The target was a tetratricopeptide repeat protein from Reichenbachiella sp., possibly just one domain of the full protein. The site lay mostly across its helices and took in a short loop, and the binder was a 126-residue nanobody (VHH). All the structures and outcomes here were computed, and none came from an assay.

Target sequence: KGEYLQAIETFKSGPQSEMTPVYQAMCYLKTDQVNKAIEHLNEALGSSHLIVNQTAEWYLALAYLKENKVNKAQGLLKKITTEKQLYYKQALEILNKIS

Starting nanobody: QVQLQESGGGLVMTGGSLRLSCAVSGRTSSLEAMAWFRQAPGKEREFVSGMDLKSGSTYSADSVKDRFTISRDKTKNTVYLQMNSLKPEDTAVYYCAAAHTFFADDISDLDDWYYWGQGTQVTVSS

Structure prediction before any mutation:
């Protein structure tokens, strides 16, 4: 809840229509519809806007954790951390907890 | 947003060669991986060869790695599969696949490949 309000405030210059699949995925994650969330996150990953792309990649990692696909989540979290993406601090915290 | 179209399939004699092409269009700049998969009659779709688009590293299934080569023409947004020394067991529908994420340790997991072409038939006769 506060996380995606913060994303909007921090990078509001990104087009709102390109963020729509990310918002849909957040809702699907909250209602335990992880496969639908992943579908929308893949749509968002096609965006040329860096904010949309990096936000989608972060939530994709969380979706994999929710499905207990730890190896794939670790791969994404390591990439997010190594590239110093938008959510790199949060990714590092999770990596420390699951490694 | 990403469309894949395979071409180049057909009938070929054992020992022959074919080159498959996969034309990639749409929002391609965010793609991180492309691969070829195949599905023989009555079998599951299996990984053939793949490429990490960022590093250029290639990967191939053991059964084809000495005979098949994946390559890319960045200027045409096209990925190729060069298939040499073809055998009857290579007969299958060949599919091009693409993804925004690349998991080298799980490259054969079909769920990681979000975009697929319609496939092209390769038939190897004796």
């Amino acid at each position: 809840k506060g996380e995606y309000l913060q994303a909007i405030e921090t990078f509001k210059s990104g087009p709102q229509s390109e963020m729509t699949p990310v918002y849909q995925a957040m809702c699907y994650l909250k209602t335990d519809q992880v496969n639908k969330a992943i579908e929308h996150l893949n749509e968002a990953l096609g965006s040329s806007h860096l904010i949309v792309n990096q936000t989608a990649e972060w939530y994709l990692a969380l979706a994999y954790l929710k499905e207990n696909k730890v190896n794939k989540a670790q791969g994404l979290l390591k990439k997010i951390t190594t590239e110093k993406q938008l959510y790199y601090k949060q990714a590092l915290e999770i990596l420390n907890k699951i490694s | 947003q990403v469309q894949l179209q395979e071409s180049g399939g057909g009938l070929v004699m054992t020992g022959g060669s074919l080159r498959l092409s996969c034309a990639v269009s749409g929002r391609t700049s965010s793609l991180e991986a492309m691969a070829w998969f195949r599905q023989a009659p009555g079998k599951e779709r299996e990984f053939v060869s793949g490429m990490d688009l960022k590093s250029g590293s290639t990967y191939s299934a053991d059964s084809v790695k000495d005979r098949f080569t994946i390559s890319r023409d960045k200027t045409k947004n096209t990925v190729y599969l060069q298939m040499n020394s073809l055998k009857p067991e290579d007969t299958a529908v060949y599919y091009c696949a693409a993804a925004h994420t690349f998991f080298a340790d799980d490259i054969s997991d079909l769920d990681d490949w979000y975009y697929w072409g319609q496939g092209t038939q390769v038939t190897v006769s004796s």

Numbering runs sequentially along each chain, with no antibody scheme. In the starting model, the binder's CDR3 laid H100, T101, F103 and Y114 against a target surface formed by N42, L45, Y64, K72 and L76. Binder D109 and D112 made salt bridges with target K72, while binder R27, E32 and K54 paired with target E18, K79 and E83, respectively. Each trial was compared with the parent, meaning the best design up to that point, and every mutation was in the binder.

Trial 1 was Y114->K, and the predicted outcome for engagement of the target was a loss. In the parent, this CDR3 tyrosine rested against target N42. With lysine, the model could not settle on a reliable pose, so there were no new contacts to read. A flexible, charged chain may have been a poor substitute for the broad ring in this starting interface.

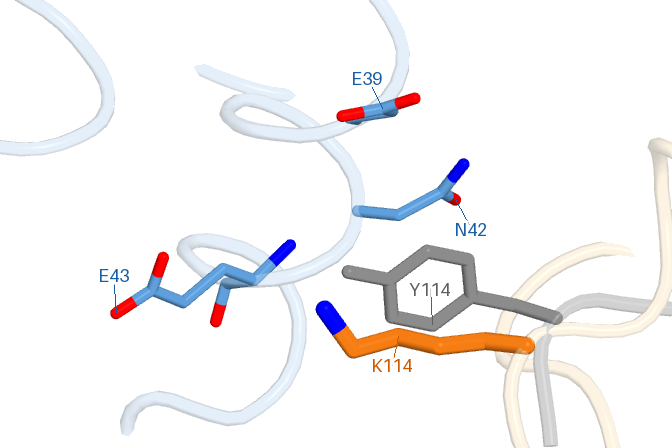
Y114->K beside target E39, N42 and E43, with the old side chain in gray, the new one in orange and target residues in blue. Only one of the repeated predictions is pictured each time, with dashes for its possible hydrogen bonds; some don't hold up in repeat predictions, and the text doesn't count them.

Trial 2, D109->G, came out as a probable impairment. The CDR3 aspartate had formed a salt bridge with target K72, and the glycine variant could not be placed on the target with confidence. Glycine removes the charge and also frees the backbone, so either a lost ion pair or a looser loop could have been responsible.

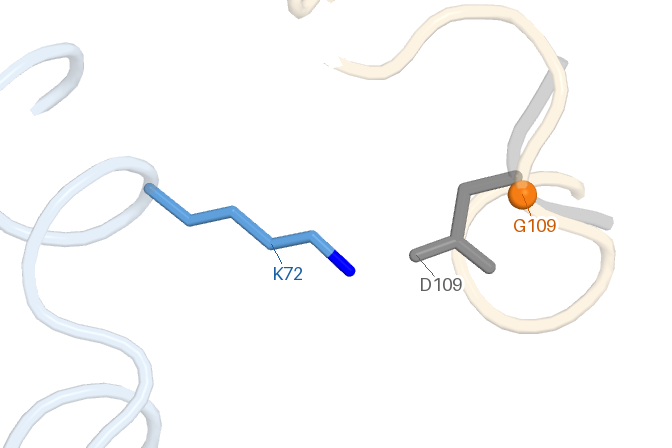
D109->G shown with target K72.

Trial 3 made Y114->H, and binding would probably be compromised. Once more, the tyrosine's contact with target N42 gave way to an uncertain pose. Histidine is aromatic but smaller and more polar, which suggested that simply having a ring was not enough here. The starting design remained the parent.

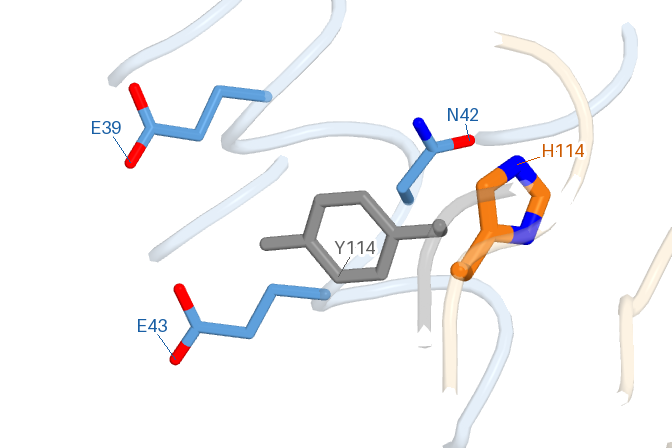
Y114->H near target E39, N42 and E43.

Trial 4 tried S30->K, and binding rose, per the model. The CDR1 serine had hydrogen bonded to the backbone of target L45, whereas the lysine lay along target G46 and N53. Elsewhere, binder T101 lost its packing against target L76. No salt bridge appeared, so the benefit may have come from lysine's long chain covering surface that serine could not reach. K30 was carried forward.

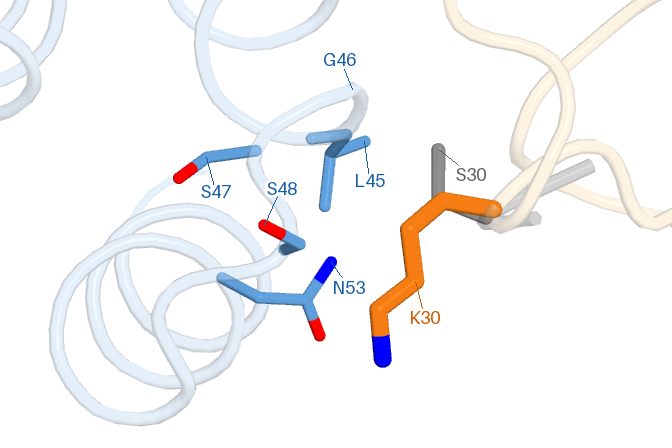
S30->K among target L45, G46, S47, S48 and N53.

In trial 5, incorporating T101->I was not expected to alter affinity. The CDR3 threonine only grazed target L45, L60 and L76, while isoleucine settled against L45, E57 and L76. Binder Q1 also picked up packing and a backbone hydrogen bond with target E43. A hydrophobic side chain is a natural match for leucines, but the fuller contact brought no clear benefit, and the parent kept its threonine.

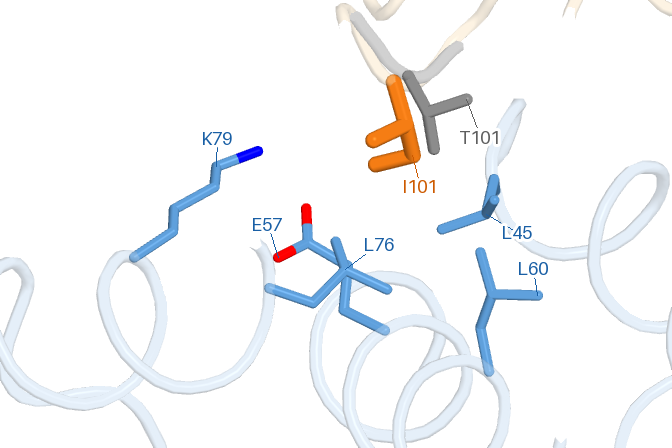
T101->I with target L45, E57, L60, L76 and K79.

Trial 6 was D106->E, and its predicted effect on engagement was essentially no change. The CDR3 aspartate sat against target K72, and the longer glutamate kept that contact while adding a salt bridge. Since K72 already had acidic partners in binder D109 and D112, another ion pair perhaps had little to offer. The mutation was not kept.

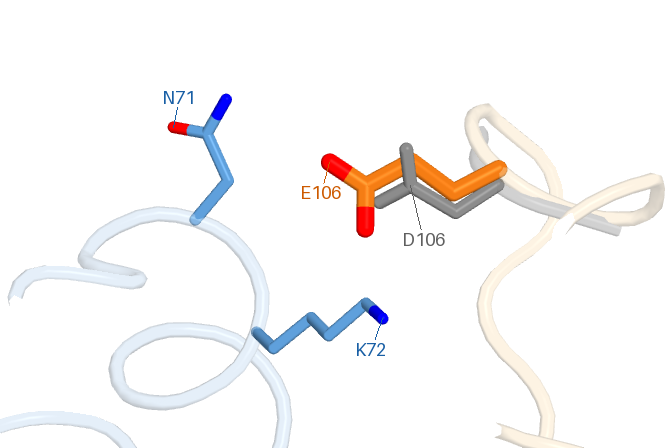
D106->E next to target N71 and K72.

Trial 7, D106->M, was a probable setback. Methionine still touched target K72 and reached N71 too, but it carried no charge. Taken with the glutamate result, this suggested that the position benefited from an acid near the lysine, and that extra nonpolar contact could not replace it.

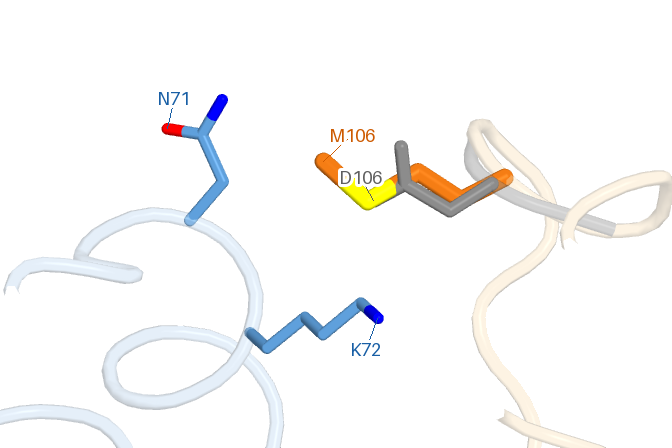
D106->M next to target N71 and K72.

With Y114->M in trial 8, binding would probably be about the same. The tyrosine in this parent contacted target E39 and N42, and methionine shifted to N42 and E43. A long, uncharged chain apparently covered this stretch of helix about as well as the ring did. Tyrosine stayed in the parent.

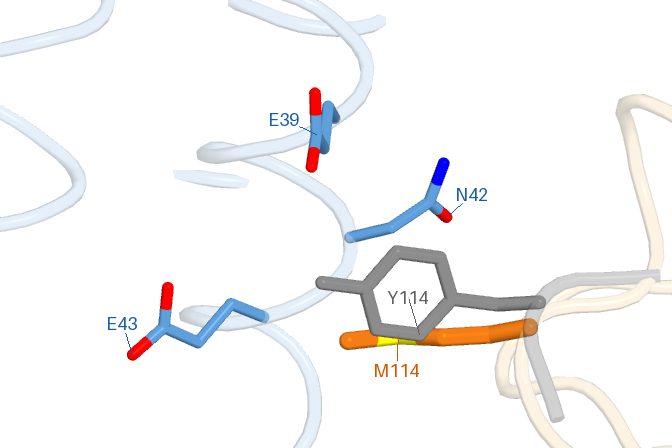
Y114->M alongside target E39, N42 and E43.

Trial 9 tried H100->Y, and modelled binding went up. Both residues lay against target L45 and G46, so this CDR3 position kept the same partners. Glycine leaves a helix surface open to a flat ring, and the larger tyrosine may have covered that patch more fully. Y100 joined K30 in the new parent.

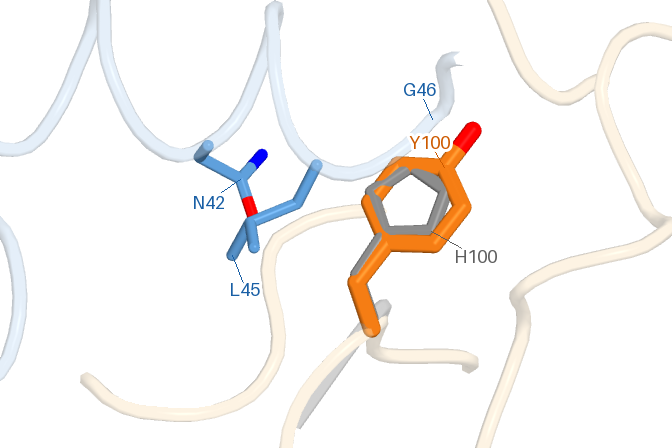
H100->Y against target N42, L45 and G46.

In trial 10, S29->L was predicted to leave affinity much as it was. Serine and leucine alike only brushed target S48, in the loop. This CDR1 position seemed too peripheral for added hydrophobic bulk to find much of a partner, and the parent was unchanged.

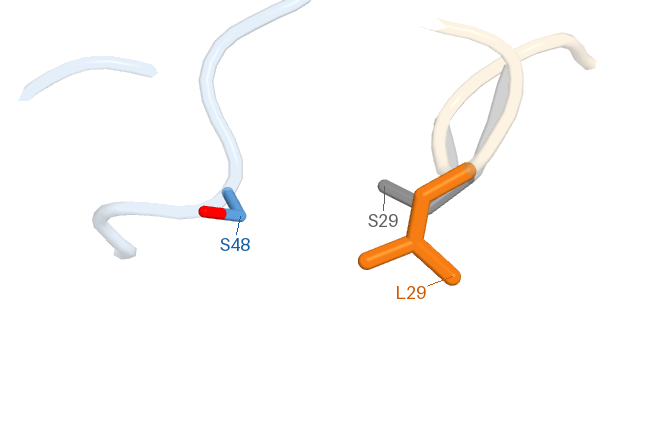
S29->L near target S48.

Trial 11 was Y114->A, and the computed outcome for engagement was a loss. Alanine still touched target N42, as the tyrosine had, but a methyl group buries far less surface. Given that methionine had been tolerated, side-chain size looked like one thing that mattered here. Alanine was not adopted.

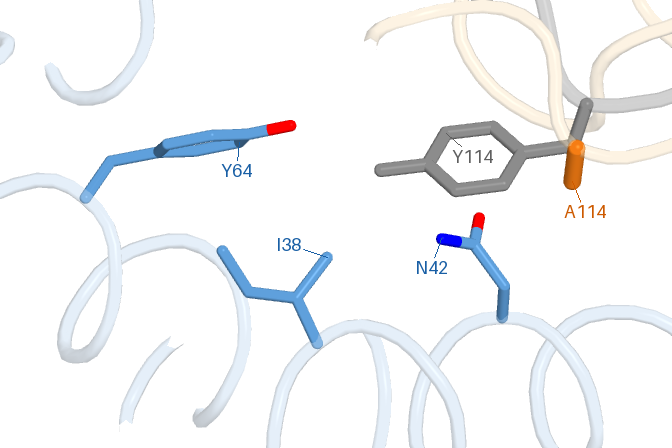
Y114->A with target I38, N42 and Y64.

Trial 12 combined S29->L/T101->I/Y114->K, and the set was a probable improvement. Binder L29 still only skimmed target S48. I101 turned threonine's glancing contacts into firmer ones with target L45, E57 and L76, and K114 took over the tyrosine's place against target N42. Binder K30 meanwhile lost its contact with target G46.

No one mutation could take the credit. Individually, the first two had made little predicted difference, and Y114->K had hurt the starting design, which lacked K30 and Y100. One possible reading is that a better anchored interface could accommodate lysine, whose long chain could still lie across N42. All three were carried forward.

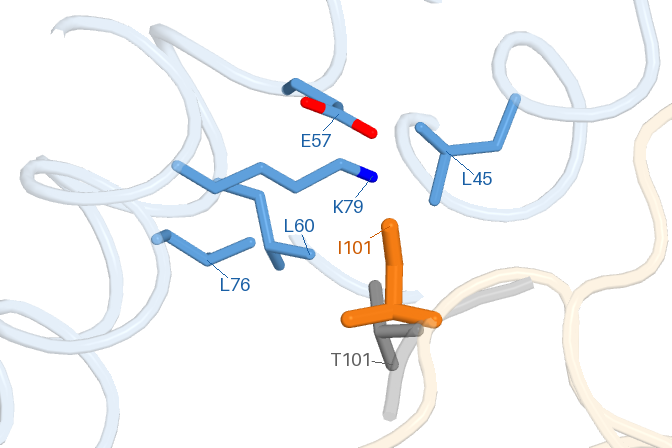
T101->I, one of the mutations in this trial, with target L45, E57, L60, L76 and K79.

Trial 13 made Y100->F, with which binding would probably be weaker. Phenylalanine contacted target N42, L45 and G46, just as tyrosine did in this parent, so the contacts did not explain the drop. The only chemical difference is the hydroxyl, which may have suited the polar edge near N42, although no hydrogen bond was seen. Y100 stayed.

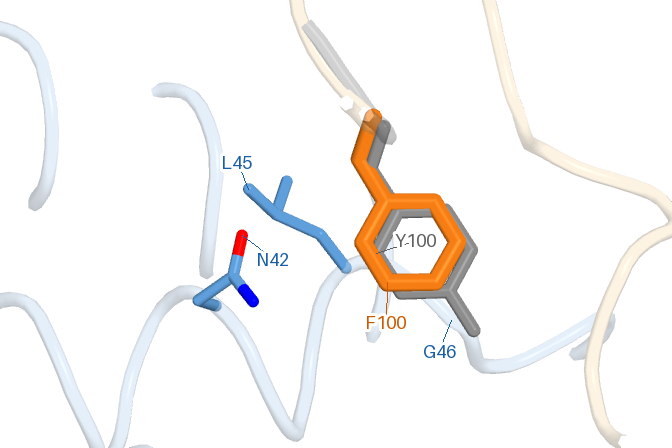
Y100->F against target N42, L45 and G46.

Trial 14 tried D111->E, and binding held steady, per the model. The CDR3 aspartate had no lasting contact with the target, while glutamate reached far enough to form a salt bridge with target K69. Exposed ion pairs compete with water and often contribute little, which may have been the case here. The parent kept D111.

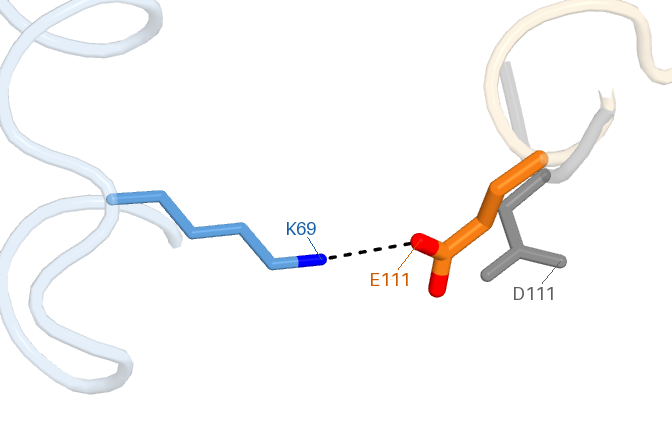
D111->E with target K69.

In trial 15, incorporating S57->T was not expected to shift affinity. Neither residue at this CDR2 position made a consistent contact with the target, so the added methyl group presumably had nothing to act on. Serine was retained.

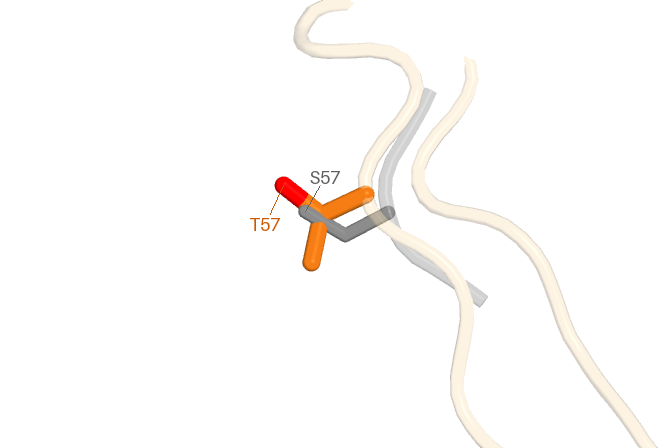
S57->T, with no target residue close enough to be drawn.

Trial 16 was S108->G, and the predicted result for engagement was again no real change. This CDR3 position had no persistent target contact before or after. The contrast with D109->G, made next door in an earlier parent, hinted that the loop could tolerate a glycine where no interaction was given up. It was not carried forward.

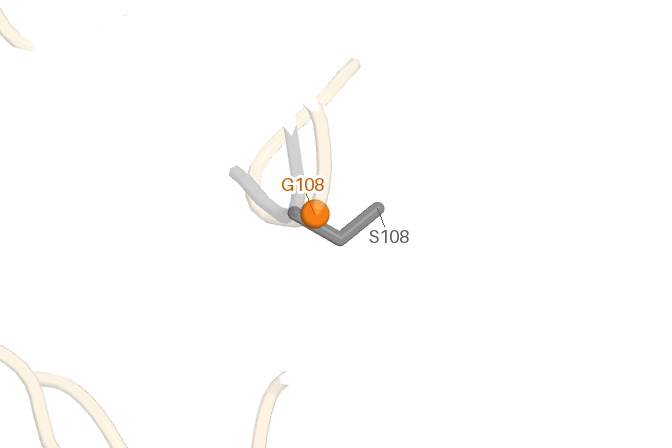
S108->G, with no target residue near enough to appear.

Trial 17, Y115->K, was a probable impairment, and a large one. The CDR3 tyrosine had hydrogen bonded to target N42, whereas lysine made no stable contact with the target. Binder I101 also lost its contact with target E57, so the disturbance seemed to spread. A second positive charge directly beside binder K114 may have unsettled the loop. The parent was left as it was.

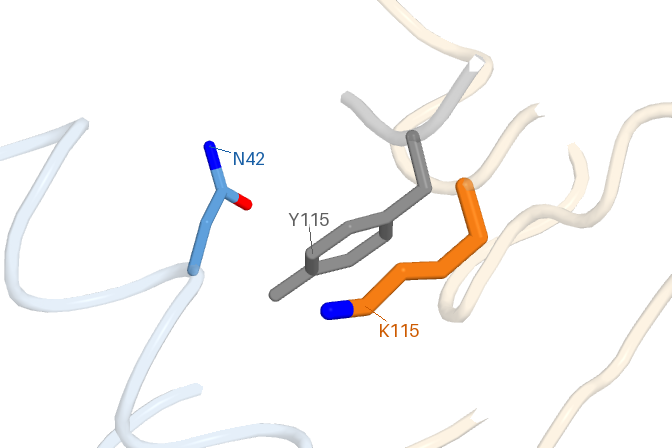
Y115->K near target N42.

With L29->S/Y100->R/F103->A in trial 18, binding would probably be severely compromised. In the parent, L29 only grazed target S48, Y100 covered N42, L45 and G46, and F103 nestled against Y64, K72 and L76. The variant had no trustworthy pose. Losing both aromatic rings from the middle of the interface was the likeliest cause, especially as position 29 had seemed indifferent earlier, but the trial could not separate the three effects. None was kept.

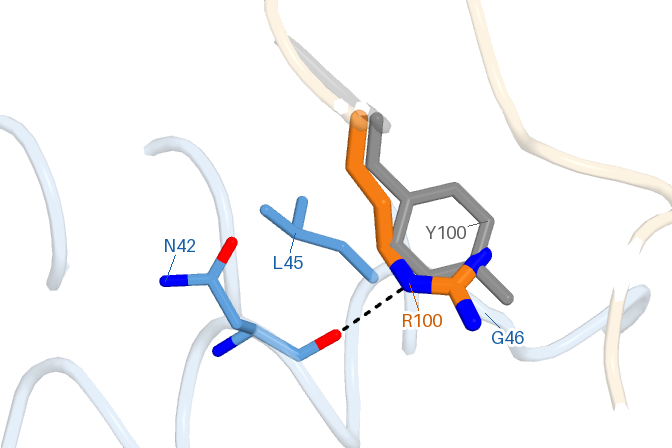
Y100->R, one of the mutations in this trial, with target N42, L45 and G46.

Trial 19 tried Y115->S, and modelled binding stayed about level. Like lysine, serine gave up the hydrogen bond to target N42 and found no regular contact in its place. That bond therefore looked dispensable, and the large predicted loss with lysine more likely came from its charge or long chain. The parent kept Y115.

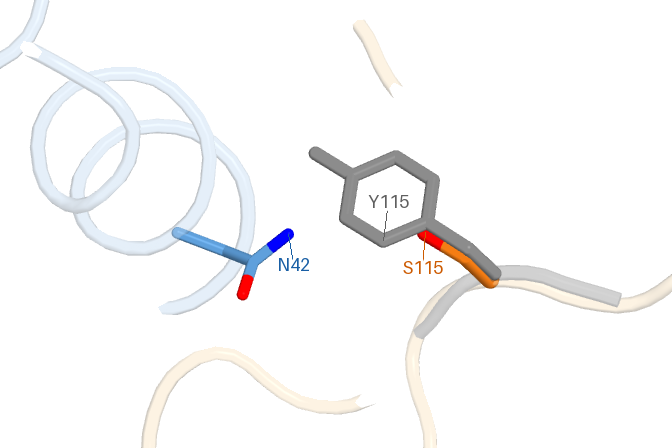
Y115->S near target N42.

The best design overall was the one from trial 12, which differed from the start by S29->L/S30->K/H100->Y/T101->I/Y114->K. It was predicted to bind far better than the starting nanobody, and its interface was modelled with confidence.

Final sequence: QVQLQESGGGLVMTGGSLRLSCAVSGRTLKLEAMAWFRQAPGKEREFVSGMDLKSGSTYSADSVKDRFTISRDKTKNTVYLQMNSLKPEDTAVYYCAAAYIFFADDISDLDDWKYWGQGTQVTVSS

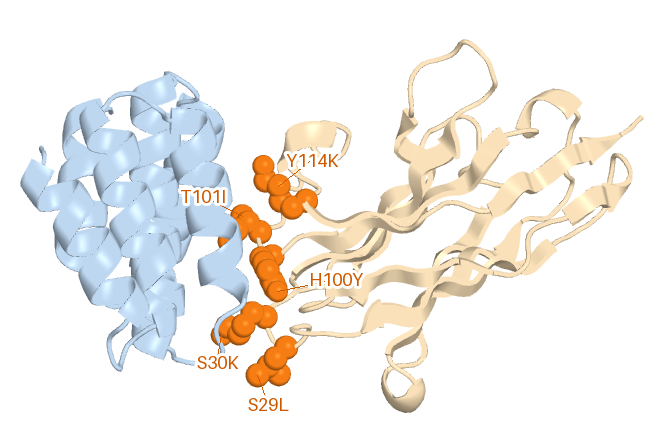
The whole final complex, with the target in pale blue, the binder in pale orange and the side chains that differ from the start as orange spheres.

The predictions favored a binder that covered the target's helical face with large CDR3 side chains. Tyrosine at binder position 100, over target N42, L45 and G46, did better than histidine or phenylalanine. Binder F103 against target Y64, K72 and L76, and I101 against L45, E57 and L76, completed that core, although F103 was never changed alone and I101 was neutral by itself. In CDR1, lysine at 30, reaching target N53, was preferred to serine.

Around target K72, the predictions favored keeping acids: aspartate at binder 109 and either aspartate or glutamate at 106. Binder D112 also paired with K72, as R27 did with target E18 and E32 with target K79, but these went untested. Binder position 114, over target N42, did best with a long or large side chain such as tyrosine or methionine, with lysine succeeding only in the later combination.

The changes to avoid, going by the models, were alanine or histidine at 114, lysine at 115, removal of the acid at 106 or 109, and replacing the rings at 100 and 103 together. Extra salt bridges at the rim, and the single swaps at 29, 57 and 108, offered little predicted benefit.